# Mutations in a nanobody designed against a DUF721 domain-containing protein

The target is a DUF721 domain-containing protein from Bacteria candidate phyla: MNERMKNWQVVEKWAEIVGDRIAEHTRATGVDSKNLFVEVDNPMWQSQLFLMKESIIKKIKKYSVNIKDIKFHIASSSRSSEEHV

The starting nanobody, numbered sequentially like the target rather than by an antibody scheme, is: QVKLQESGGGLVQPGESLTLSCAVSVRVSDIYLLGWYRQAPGKQREMVASINTEGKTGYLDSVKGRFTVSRDNTKNTVKLQMNSLKPEDTAIYYCNAIRRVGSKYYIYWGQGTQVTVSS

Folding the sequences together gives this model.
Amino acid sequence: MNERMKNWQVVEKWAEIVGDRIAEHTRATGVDSKNLFVEVDNPMWQSQLFLMKESIIKKIKKYSVNIKDIKFHIASSSRSSEEHV
Amino acid sequence: QVKLQESGGGLVQPGESLTLSCAVSVRVSDIYLLGWYRQAPGKQREMVASINTEGKTGYLDSVKGRFTVSRDNTKNTVKLQMNSLKPEDTAIYYCNAIRRVGSKYYIYWGQGTQVTVSS
Repeated sequence: MNERMKNWQVVEKWAEIVGDRIAEHTRATGVDSKNLFVEVDNPMWQSQLFLMKESIIKKIKKYSVNIKDIKFHIASSSRSSEEHV
Repeated sequence: QVKLQESGGGLVQPGESLTLSCAVSVRVSDIYLLGWYRQAPGKQREMVASINTEGKTGYLDSVKGRFTVSRDNTKNTVKLQMNSLKPEDTAIYYCNAIRRVGSKYYIYWGQGTQVTVSS
């Protein structure tokens, strides 16, 4: 399996890598040679996953050794009623 | 309601340092998550650093080893020490606080402070 396919496998296997609870709040959207891109549904989960990034990258290495970072960004619909109460 | 006020931004040369400070209107020990985001012109806001109530920290990979987030419970501030600054660090930097009340999370943002690293 070439390096592009190994990187793409991480996107496809995101829910298995992180587990169902994290996967309910996230979506792996793409990958480049070194980065995995993940949408997150709110800043609370973004910050929690940011603290977990290194442990998630260790799990990713079962599929690809090239991915060095995860870029977490907020999905456009995530700024719902919990932001300013 | 939580109010956040950033300070310490400015214009610097590559390789220099800045310390950003964020004043928090409630005790920082009562805030579930504190952090710093940045937004460069034409780009989406990205998380730079985060710190939890236990003092665990996380960093954007490109700033790891150069930036340090900390909190000062006596001064009710959160700080971002930025060393070895590069032109790509140029952005508006925002303080962020996430407060937990029961089962809900409330998200607060500061107004931002400009950091400019000349090329």

All structures here are computed, and every outcome rests on a predicted interface score instead of a measured affinity.

## Gly58→Ser

The first candidate, carrying Gly58→Ser in CDR2, is predicted to bind worse than the starting design. The glycine only grazes the target's helical residues Phe50 and Leu51, and with serine the nanobody cannot be placed reliably. There may be little room for a side chain here.

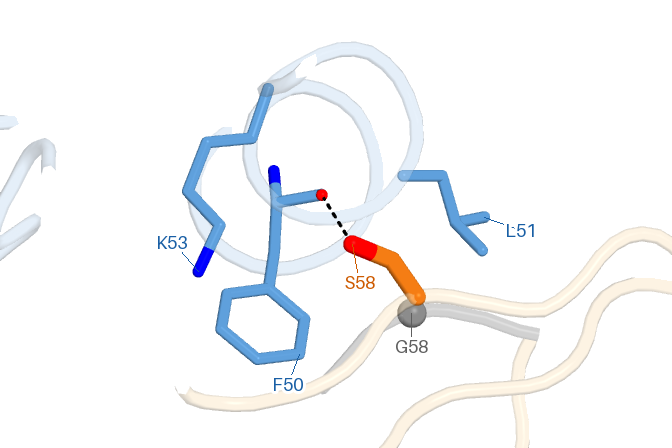
Gly58→Ser near the target's Phe50, Leu51 and Lys53, with the old side chain in gray, the new one in orange and target residues in blue. The close-ups each come from a single predicted structure, whose polar contacts are dashed; only those that persist from model to model count as bonds in the text.

## Tyr105→Arg

Tyr105→Arg in CDR3 is far inferior by the score. Tyrosine rests against the target's Met44, whereas the arginine variant has no dependable pose. Methionine pairs well with aromatic rings, and a flexible, charged side chain is probably a poor substitute.

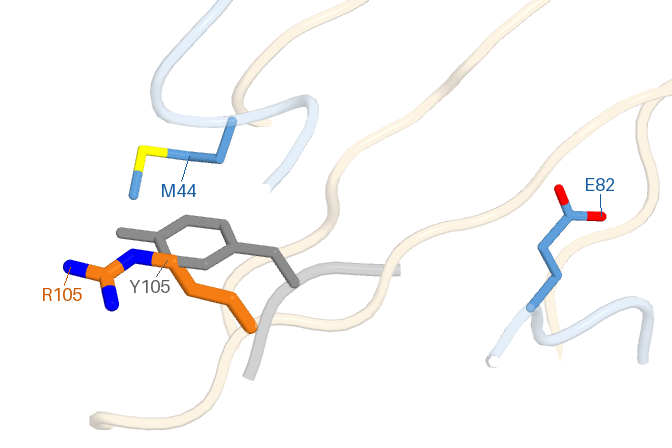
Tyr105→Arg beside the target's Met44 and Glu82.

## Ile107→Val and Tyr108→Trp

Combining Ile107→Val and Tyr108→Trp in CDR3 leaves predicted binding about the same. Isoleucine lies against the target's Pro43 and Glu83, while the shorter valine keeps only Pro43. Tryptophan loses the tyrosine's faint contact with the target's His84 and Val85, and the binder's Trp109 no longer hydrogen-bonds to Glu83. These contacts appear to contribute little, and the starting design remains the running best.

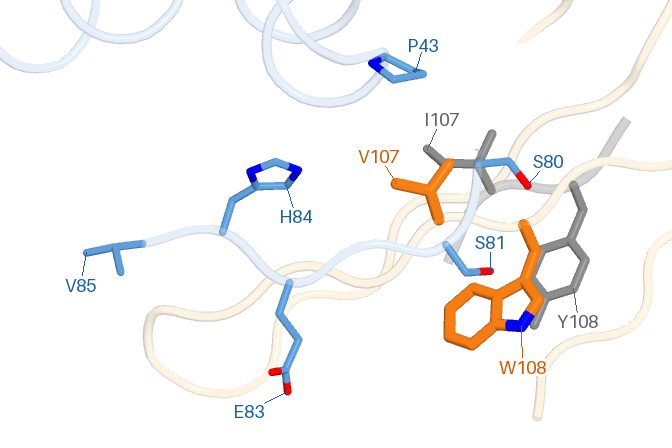
Ile107→Val and Tyr108→Trp with the target's Pro43, Glu83, His84 and Val85.

## Asn52→Tyr and Ile98→His

With Asn52→Tyr in CDR2 and Ile98→His in CDR3, the nanobody is predicted to bind far worse. Asn52 originally meets the target's Leu51, and Ile98 covers its Pro43 and Met44; the candidate's placement is uncertain. A bulky ring beside Leu51 or a polar one on the nonpolar Pro43–Met44 patch could be responsible, but this pair cannot distinguish them.

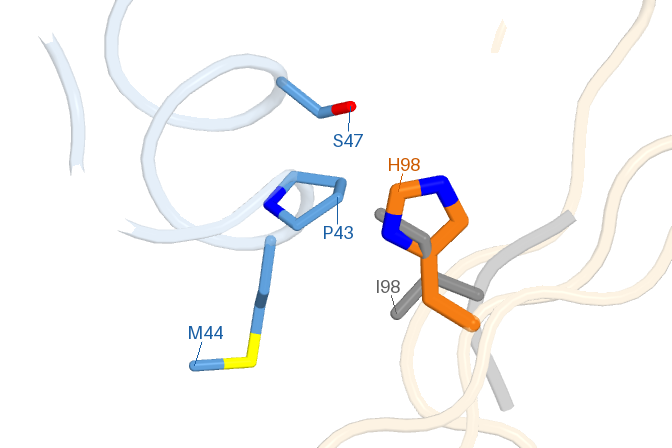
Ile98→His facing the target's Pro43, Met44 and Ser47.

## Ile107→Val

On its own, Ile107→Val scores about level with the running best and is not retained. Valine again holds the target's Pro43 and releases Glu83. In this setting, the methyl group that distinguishes isoleucine from valine seems dispensable.

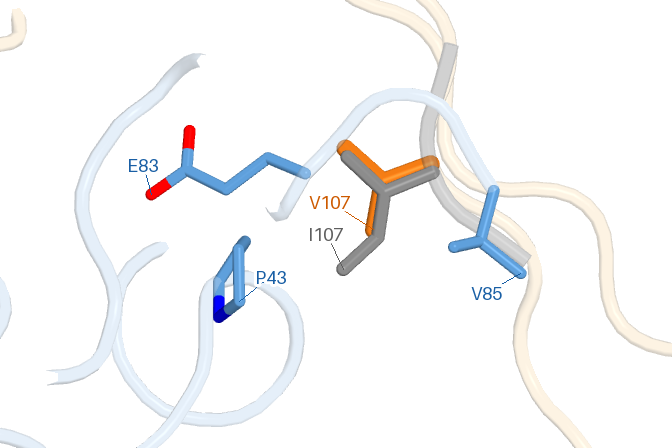
Ile107→Val near the target's Pro43, Glu83 and Val85.

## Asn52→Met

Asn52→Met gives a candidate predicted to bind far worse. Asparagine sits against the target's Leu51, which might seem a natural partner for methionine, yet no reliable complex emerges. Since the tyrosine-containing pair also fares badly, the position may need a compact side chain, or asparagine may help shape CDR2.

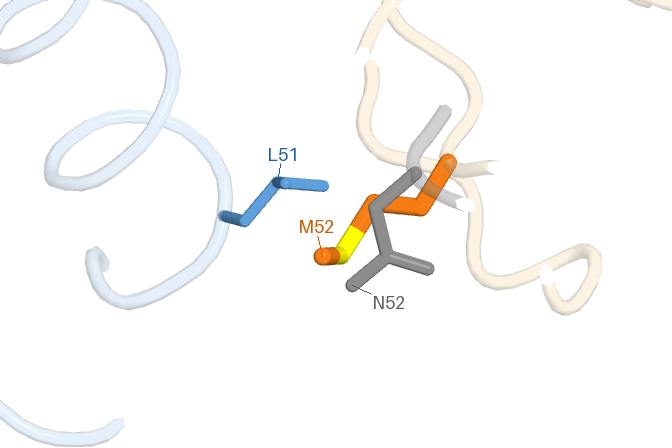
Asn52→Met next to the target's Leu51.

## Ser50→Phe

By the score, Ser50→Phe in CDR2 is inferior to the running best. The mutation removes the hydroxyl that hydrogen-bonds to the target's Ser47, and the model finds no convincing pose. A large, rigid ring may be hard to accommodate against this helix.

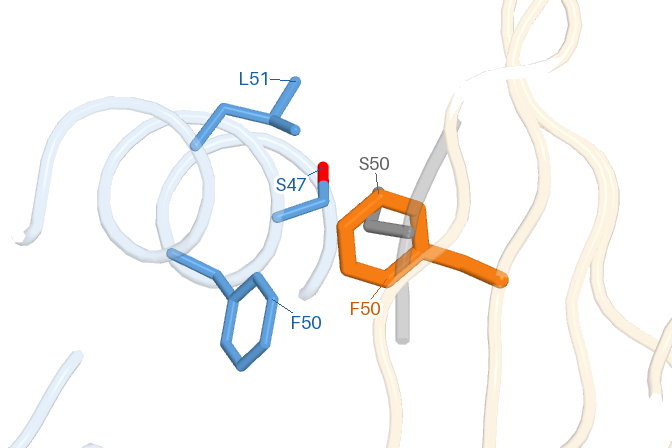
Ser50→Phe opposite the target's Ser47, Phe50 and Leu51.

## Glu54→Asp and Ile107→Val

Pairing Glu54→Asp in CDR2 with Ile107→Val makes no appreciable difference to the score. Neither acidic residue at binder position 54 touches the target consistently, and valine keeps the target's Pro43 but not Glu83. The binder's Leu33 also leaves Gln48, and its Trp109 loses the hydrogen bond to Glu83, apparently at little cost. The running best is unchanged.

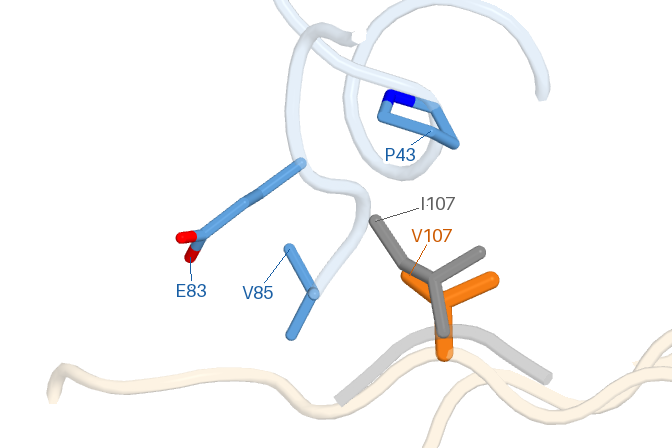
Ile107→Val with the target's Pro43, Glu83 and Val85.

## Tyr32→Arg and Ile98→Glu

The candidate with Tyr32→Arg in CDR1 and Ile98→Glu in CDR3 is predicted to bind worse. Tyr32 originally hydrogen-bonds to the target's Gln48, and Ile98 lies on Pro43 and Met44; after mutation the pose is unreliable. Burying a carboxylate against nonpolar residues is usually costly, although the arginine may share responsibility.

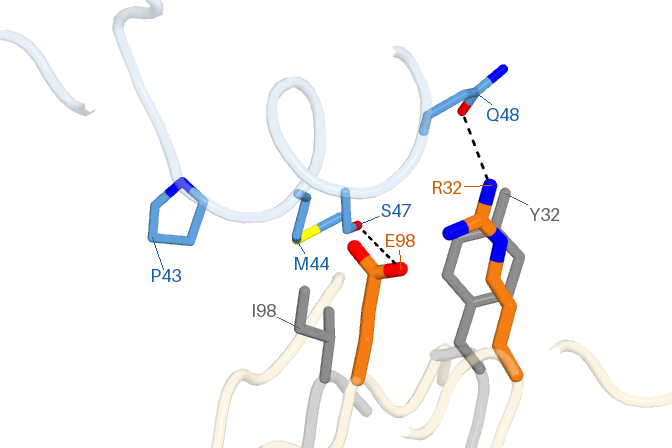
Ile98→Glu and Tyr32→Arg near the target's Pro43, Met44, Ser47 and Gln48.

## Gly58→Val

Gly58→Val proves far inferior by the score. Glycine's glancing approach to the target's Phe50 and Leu51 gives way to a complex that cannot be modelled with confidence. Valine suits those neighbours chemically, so the likelier difficulty, as with serine, is space or backbone geometry.

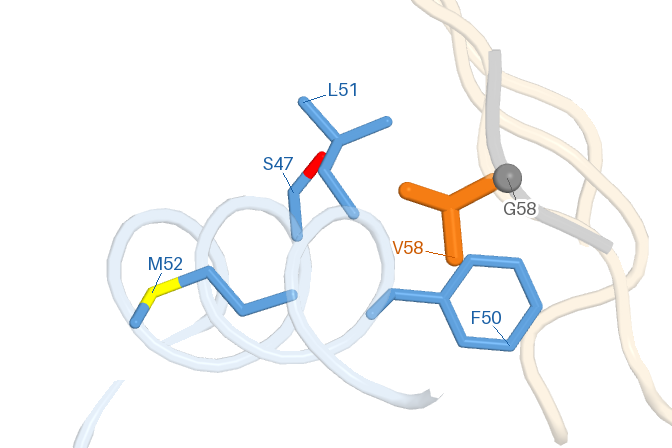
Gly58→Val, laid onto the earlier design's pose, with the target's Ser47, Phe50, Leu51 and Met52.

## Tyr105→Arg and Ile107→Phe

Together, Tyr105→Arg and Ile107→Phe are predicted to make binding far worse. Tyr105 normally contacts the target's Met44, and Ile107 its Pro43 and Glu83, but this candidate has no trustworthy pose. The arginine alone already causes a large drop, so little can be concluded about phenylalanine.

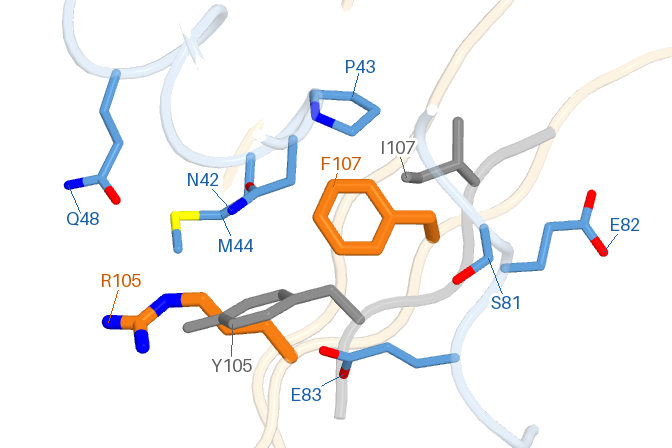
Ile107→Phe and Tyr105→Arg around the target's Pro43, Met44, Glu82 and Glu83.

## Tyr106→Lys

Predicted binding is essentially unchanged by Tyr106→Lys in CDR3, and the mutation is left behind. Like tyrosine, lysine only brushes the target's Glu82, forming no salt bridge despite the opposite charges. The binder's Tyr32 gains contact with Met44, while its Ile107 and Trp109 both let go of Glu83. Position 106 appears peripheral.

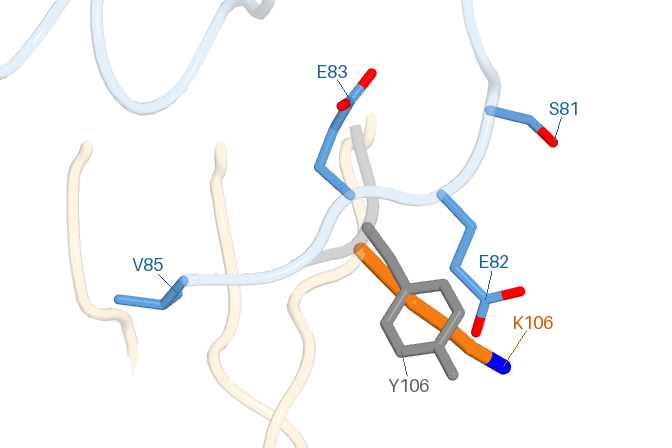
Tyr106→Lys along the target's Ser81, Glu82, Glu83 and Val85.

## Lys56→Leu and Ser103→Arg

Lys56→Leu in CDR2 with Ser103→Arg in CDR3 roughly matches the running best without replacing it. Lysine lies against the target's Leu51 and hydrogen-bonds to its backbone, whereas leucine cannot make that bond and scarcely reaches the residue. Binder position 103 has no stable contact in either form, and Trp109 again loses its bond to the target's Glu83. Neither hydrogen bond seems essential.

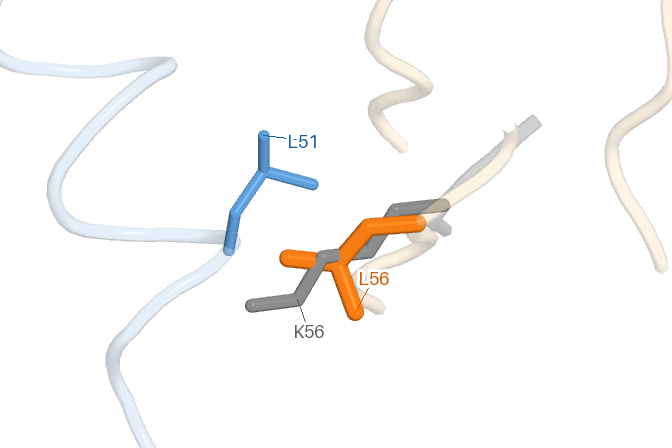
Lys56→Leu beside the target's Leu51.

## Leu33→Tyr and Ser50→Leu

The combination of Leu33→Tyr in CDR1 and Ser50→Leu in CDR2 is predicted to bind far better and becomes the running best. Where Leu33 meets the target's Gln48, tyrosine spreads across Met44, Ser47 and Leu51. Leucine at binder position 50 exchanges the serine's hydrogen bond to Ser47 for packing against the target's Ser47, Phe50 and Leu51.

Neighbouring contacts shift as well. The binder's Tyr32 now reaches Met44, and its Tyr105 adds Pro43 and Glu82. Hydrogen bonds from the binder's Tyr32 to Gln48 and from its Tyr37 to Gln46 disappear, as does the contact of its Met47 with Ser47.

Broader burial of the helix's nonpolar face plausibly outweighs the lost hydrogen bonds. Leucine, smaller and more adaptable than phenylalanine, may fit where that ring does not. Neither mutation is tested alone, however, so the gain belongs to the pair.

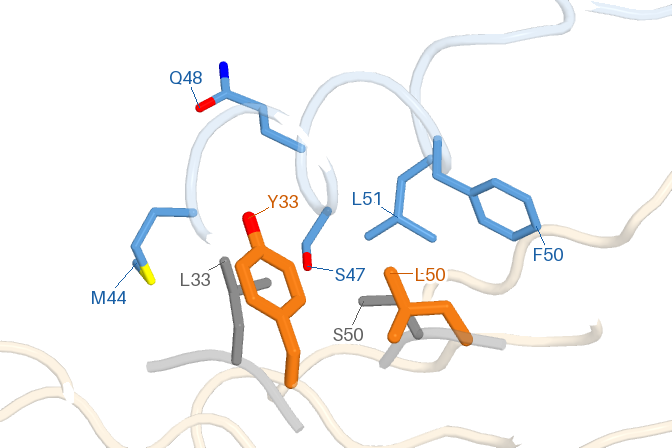
Leu33→Tyr and Ser50→Leu against the target's Met44, Ser47, Gln48, Phe50 and Leu51.

## Gly58→Lys

Added to the new running best, Gly58→Lys is far inferior by the score. Glycine still only skims the target's Phe50 and Leu51, and lysine leaves the pose undetermined. Its charge is ill suited to these neighbours, but the results with serine and valine suggest a more general intolerance of side chains.

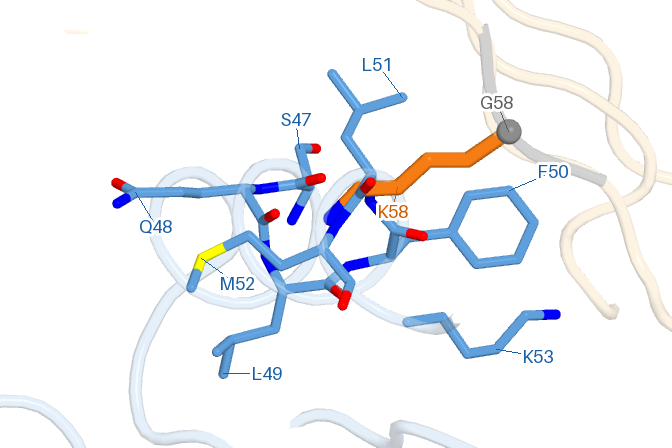
Gly58→Lys, laid onto the earlier design's pose, near the target's Phe50, Leu51 and Lys53.

## Ile107→Val with Tyr33 and Leu50 in place

In this background, Ile107→Val is superior by the score and is carried forward into the running best. Isoleucine here contacts the target's Pro43 and forms a backbone-to-backbone hydrogen bond with His84. Valine instead lies against Pro43 and Glu83, and the binder's Tyr108 settles onto His84. The smaller side chain may let the target's C-terminal tail sit more comfortably along the remodelled interface. The same mutation is neutral in the starting design, so its value depends on context.

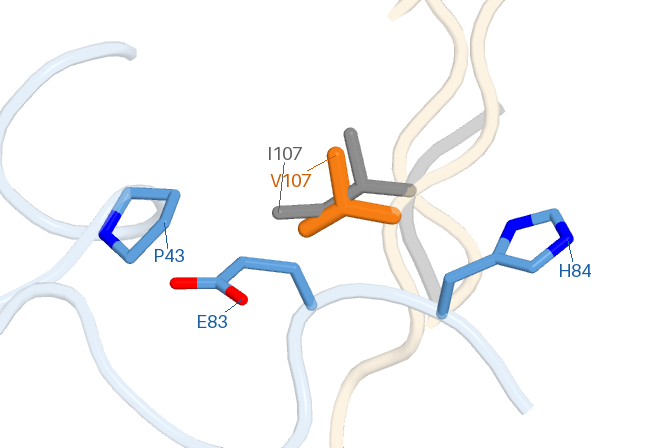
Ile107→Val with the target's Pro43, Glu83 and His84.

## Gly58→Asp

The Gly58→Asp candidate is predicted to bind far worse than the running best. Aspartate presses against the target's Phe50, which glycine hardly touches, and the binder's Met47 regains Ser47. However, the binder's Tyr32 and Tyr33 both lose Met44, and its Glu46 loses a salt bridge to Lys71. Like charges also approach, with the binder's Asp61 near the target's Asp69 and its Lys64 near Lys53. The added side chain seems to shift the nanobody, disturbing distant contacts.

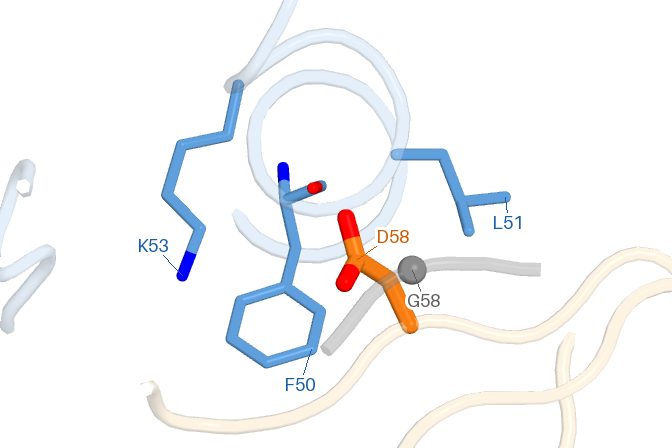
Gly58→Asp facing the target's Phe50, Leu51 and Lys53.

## Tyr106→Arg

Tyr106→Arg is neither better nor worse to any clear degree in predicted binding, and is not kept. Arginine replaces the tyrosine's marginal contact with the target's Glu82 by a salt bridge to Glu83, while the binder's Tyr108 loses His84. The changes may cancel, or a charge pair on this probably mobile tail may be worth little.

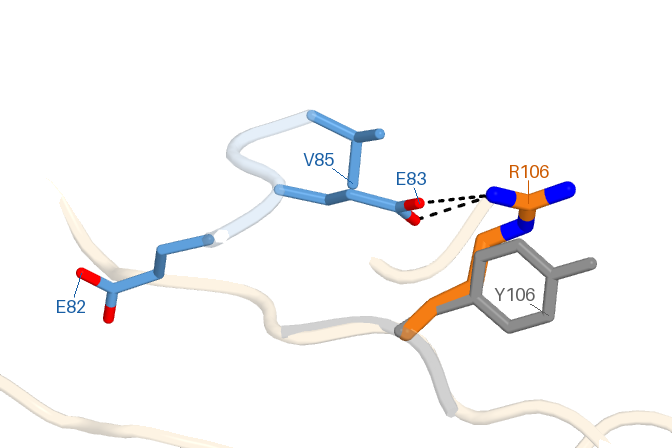
Tyr106→Arg near the target's Glu82, Glu83 and Val85.

## Gly58→Ala and Arg100→Tyr

Gly58→Ala with Arg100→Tyr in CDR3 yields a far inferior score. Alanine meets the target's Phe50 and Leu51 more fully than glycine, but tyrosine keeps only a trace of the arginine's contact with Met44. The binder's Tyr37 regains packing and a hydrogen bond with Gln46, and its Gln44 bonds to His73. Meanwhile its Tyr32 and Tyr33 leave Met44, and its Asp61 leaves Lys68. The uncovering of Met44 recalls the aspartate candidate, suggesting that even a methyl group at position 58 may displace the nanobody, though Arg100→Tyr could also be the cause.

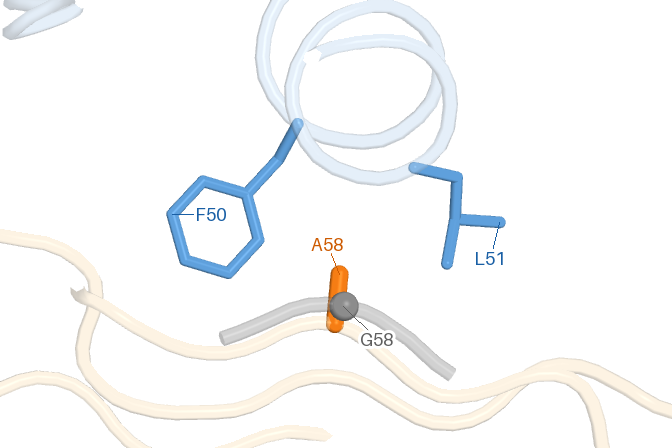
Gly58→Ala against the target's Phe50 and Leu51.

## The final design and what the target favors

The best design overall carries Leu33→Tyr, Ser50→Leu and Ile107→Val. It has a confidently modelled interface and is predicted to bind far better than the starting nanobody.

Its sequence is: QVKLQESGGGLVQPGESLTLSCAVSVRVSDIYYLGWYRQAPGKQREMVALINTEGKTGYLDSVKGRFTVSRDNTKNTVKLQMNSLKPEDTAIYYCNAIRRVGSKYYVYWGQGTQVTVSS

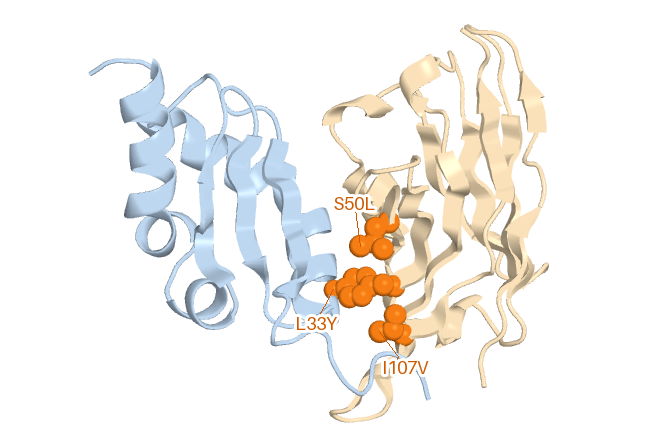
The whole final complex, with the target in pale blue, the binder in pale orange and side chains that differ from the start as orange spheres.

The predictions favor close, largely nonpolar coverage of the target's helical face from Pro43 to Leu51. Around Pro43 and Met44, this means aromatic residues at binder positions 32, 33 and 105, aliphatic ones at 98 and 107 (valine once Tyr33 and Leu50 are present), and the long side chain of Arg100. Around the target's Ser47, Phe50 and Leu51, it means the pairing of Tyr33 with Leu50, supported by the binder's Met47, a compact Asn52 and a glycine at 58.

Polar contacts border this core, although none of the following is probed by direct mutation. The binder's Glu46 and Lys64 form salt bridges with the target's Lys71 and Glu54, respectively, and the backbones of its Tyr59 and Asp61 hydrogen-bond to Lys53 and Asp69.

The predictions disfavor every replacement tried for the binder's Gly58, as well as methionine at 52, arginine at 105 and, in the starting background, phenylalanine at 50. Tyrosine at 52 or 100, arginine at 32 and polar residues at 98 are suspect, but appear only in pairs. Positive charge at binder position 106, beside the target's acidic tail, brings no predicted gain, and extra contacts elsewhere do not appear to compensate for uncovering Met44.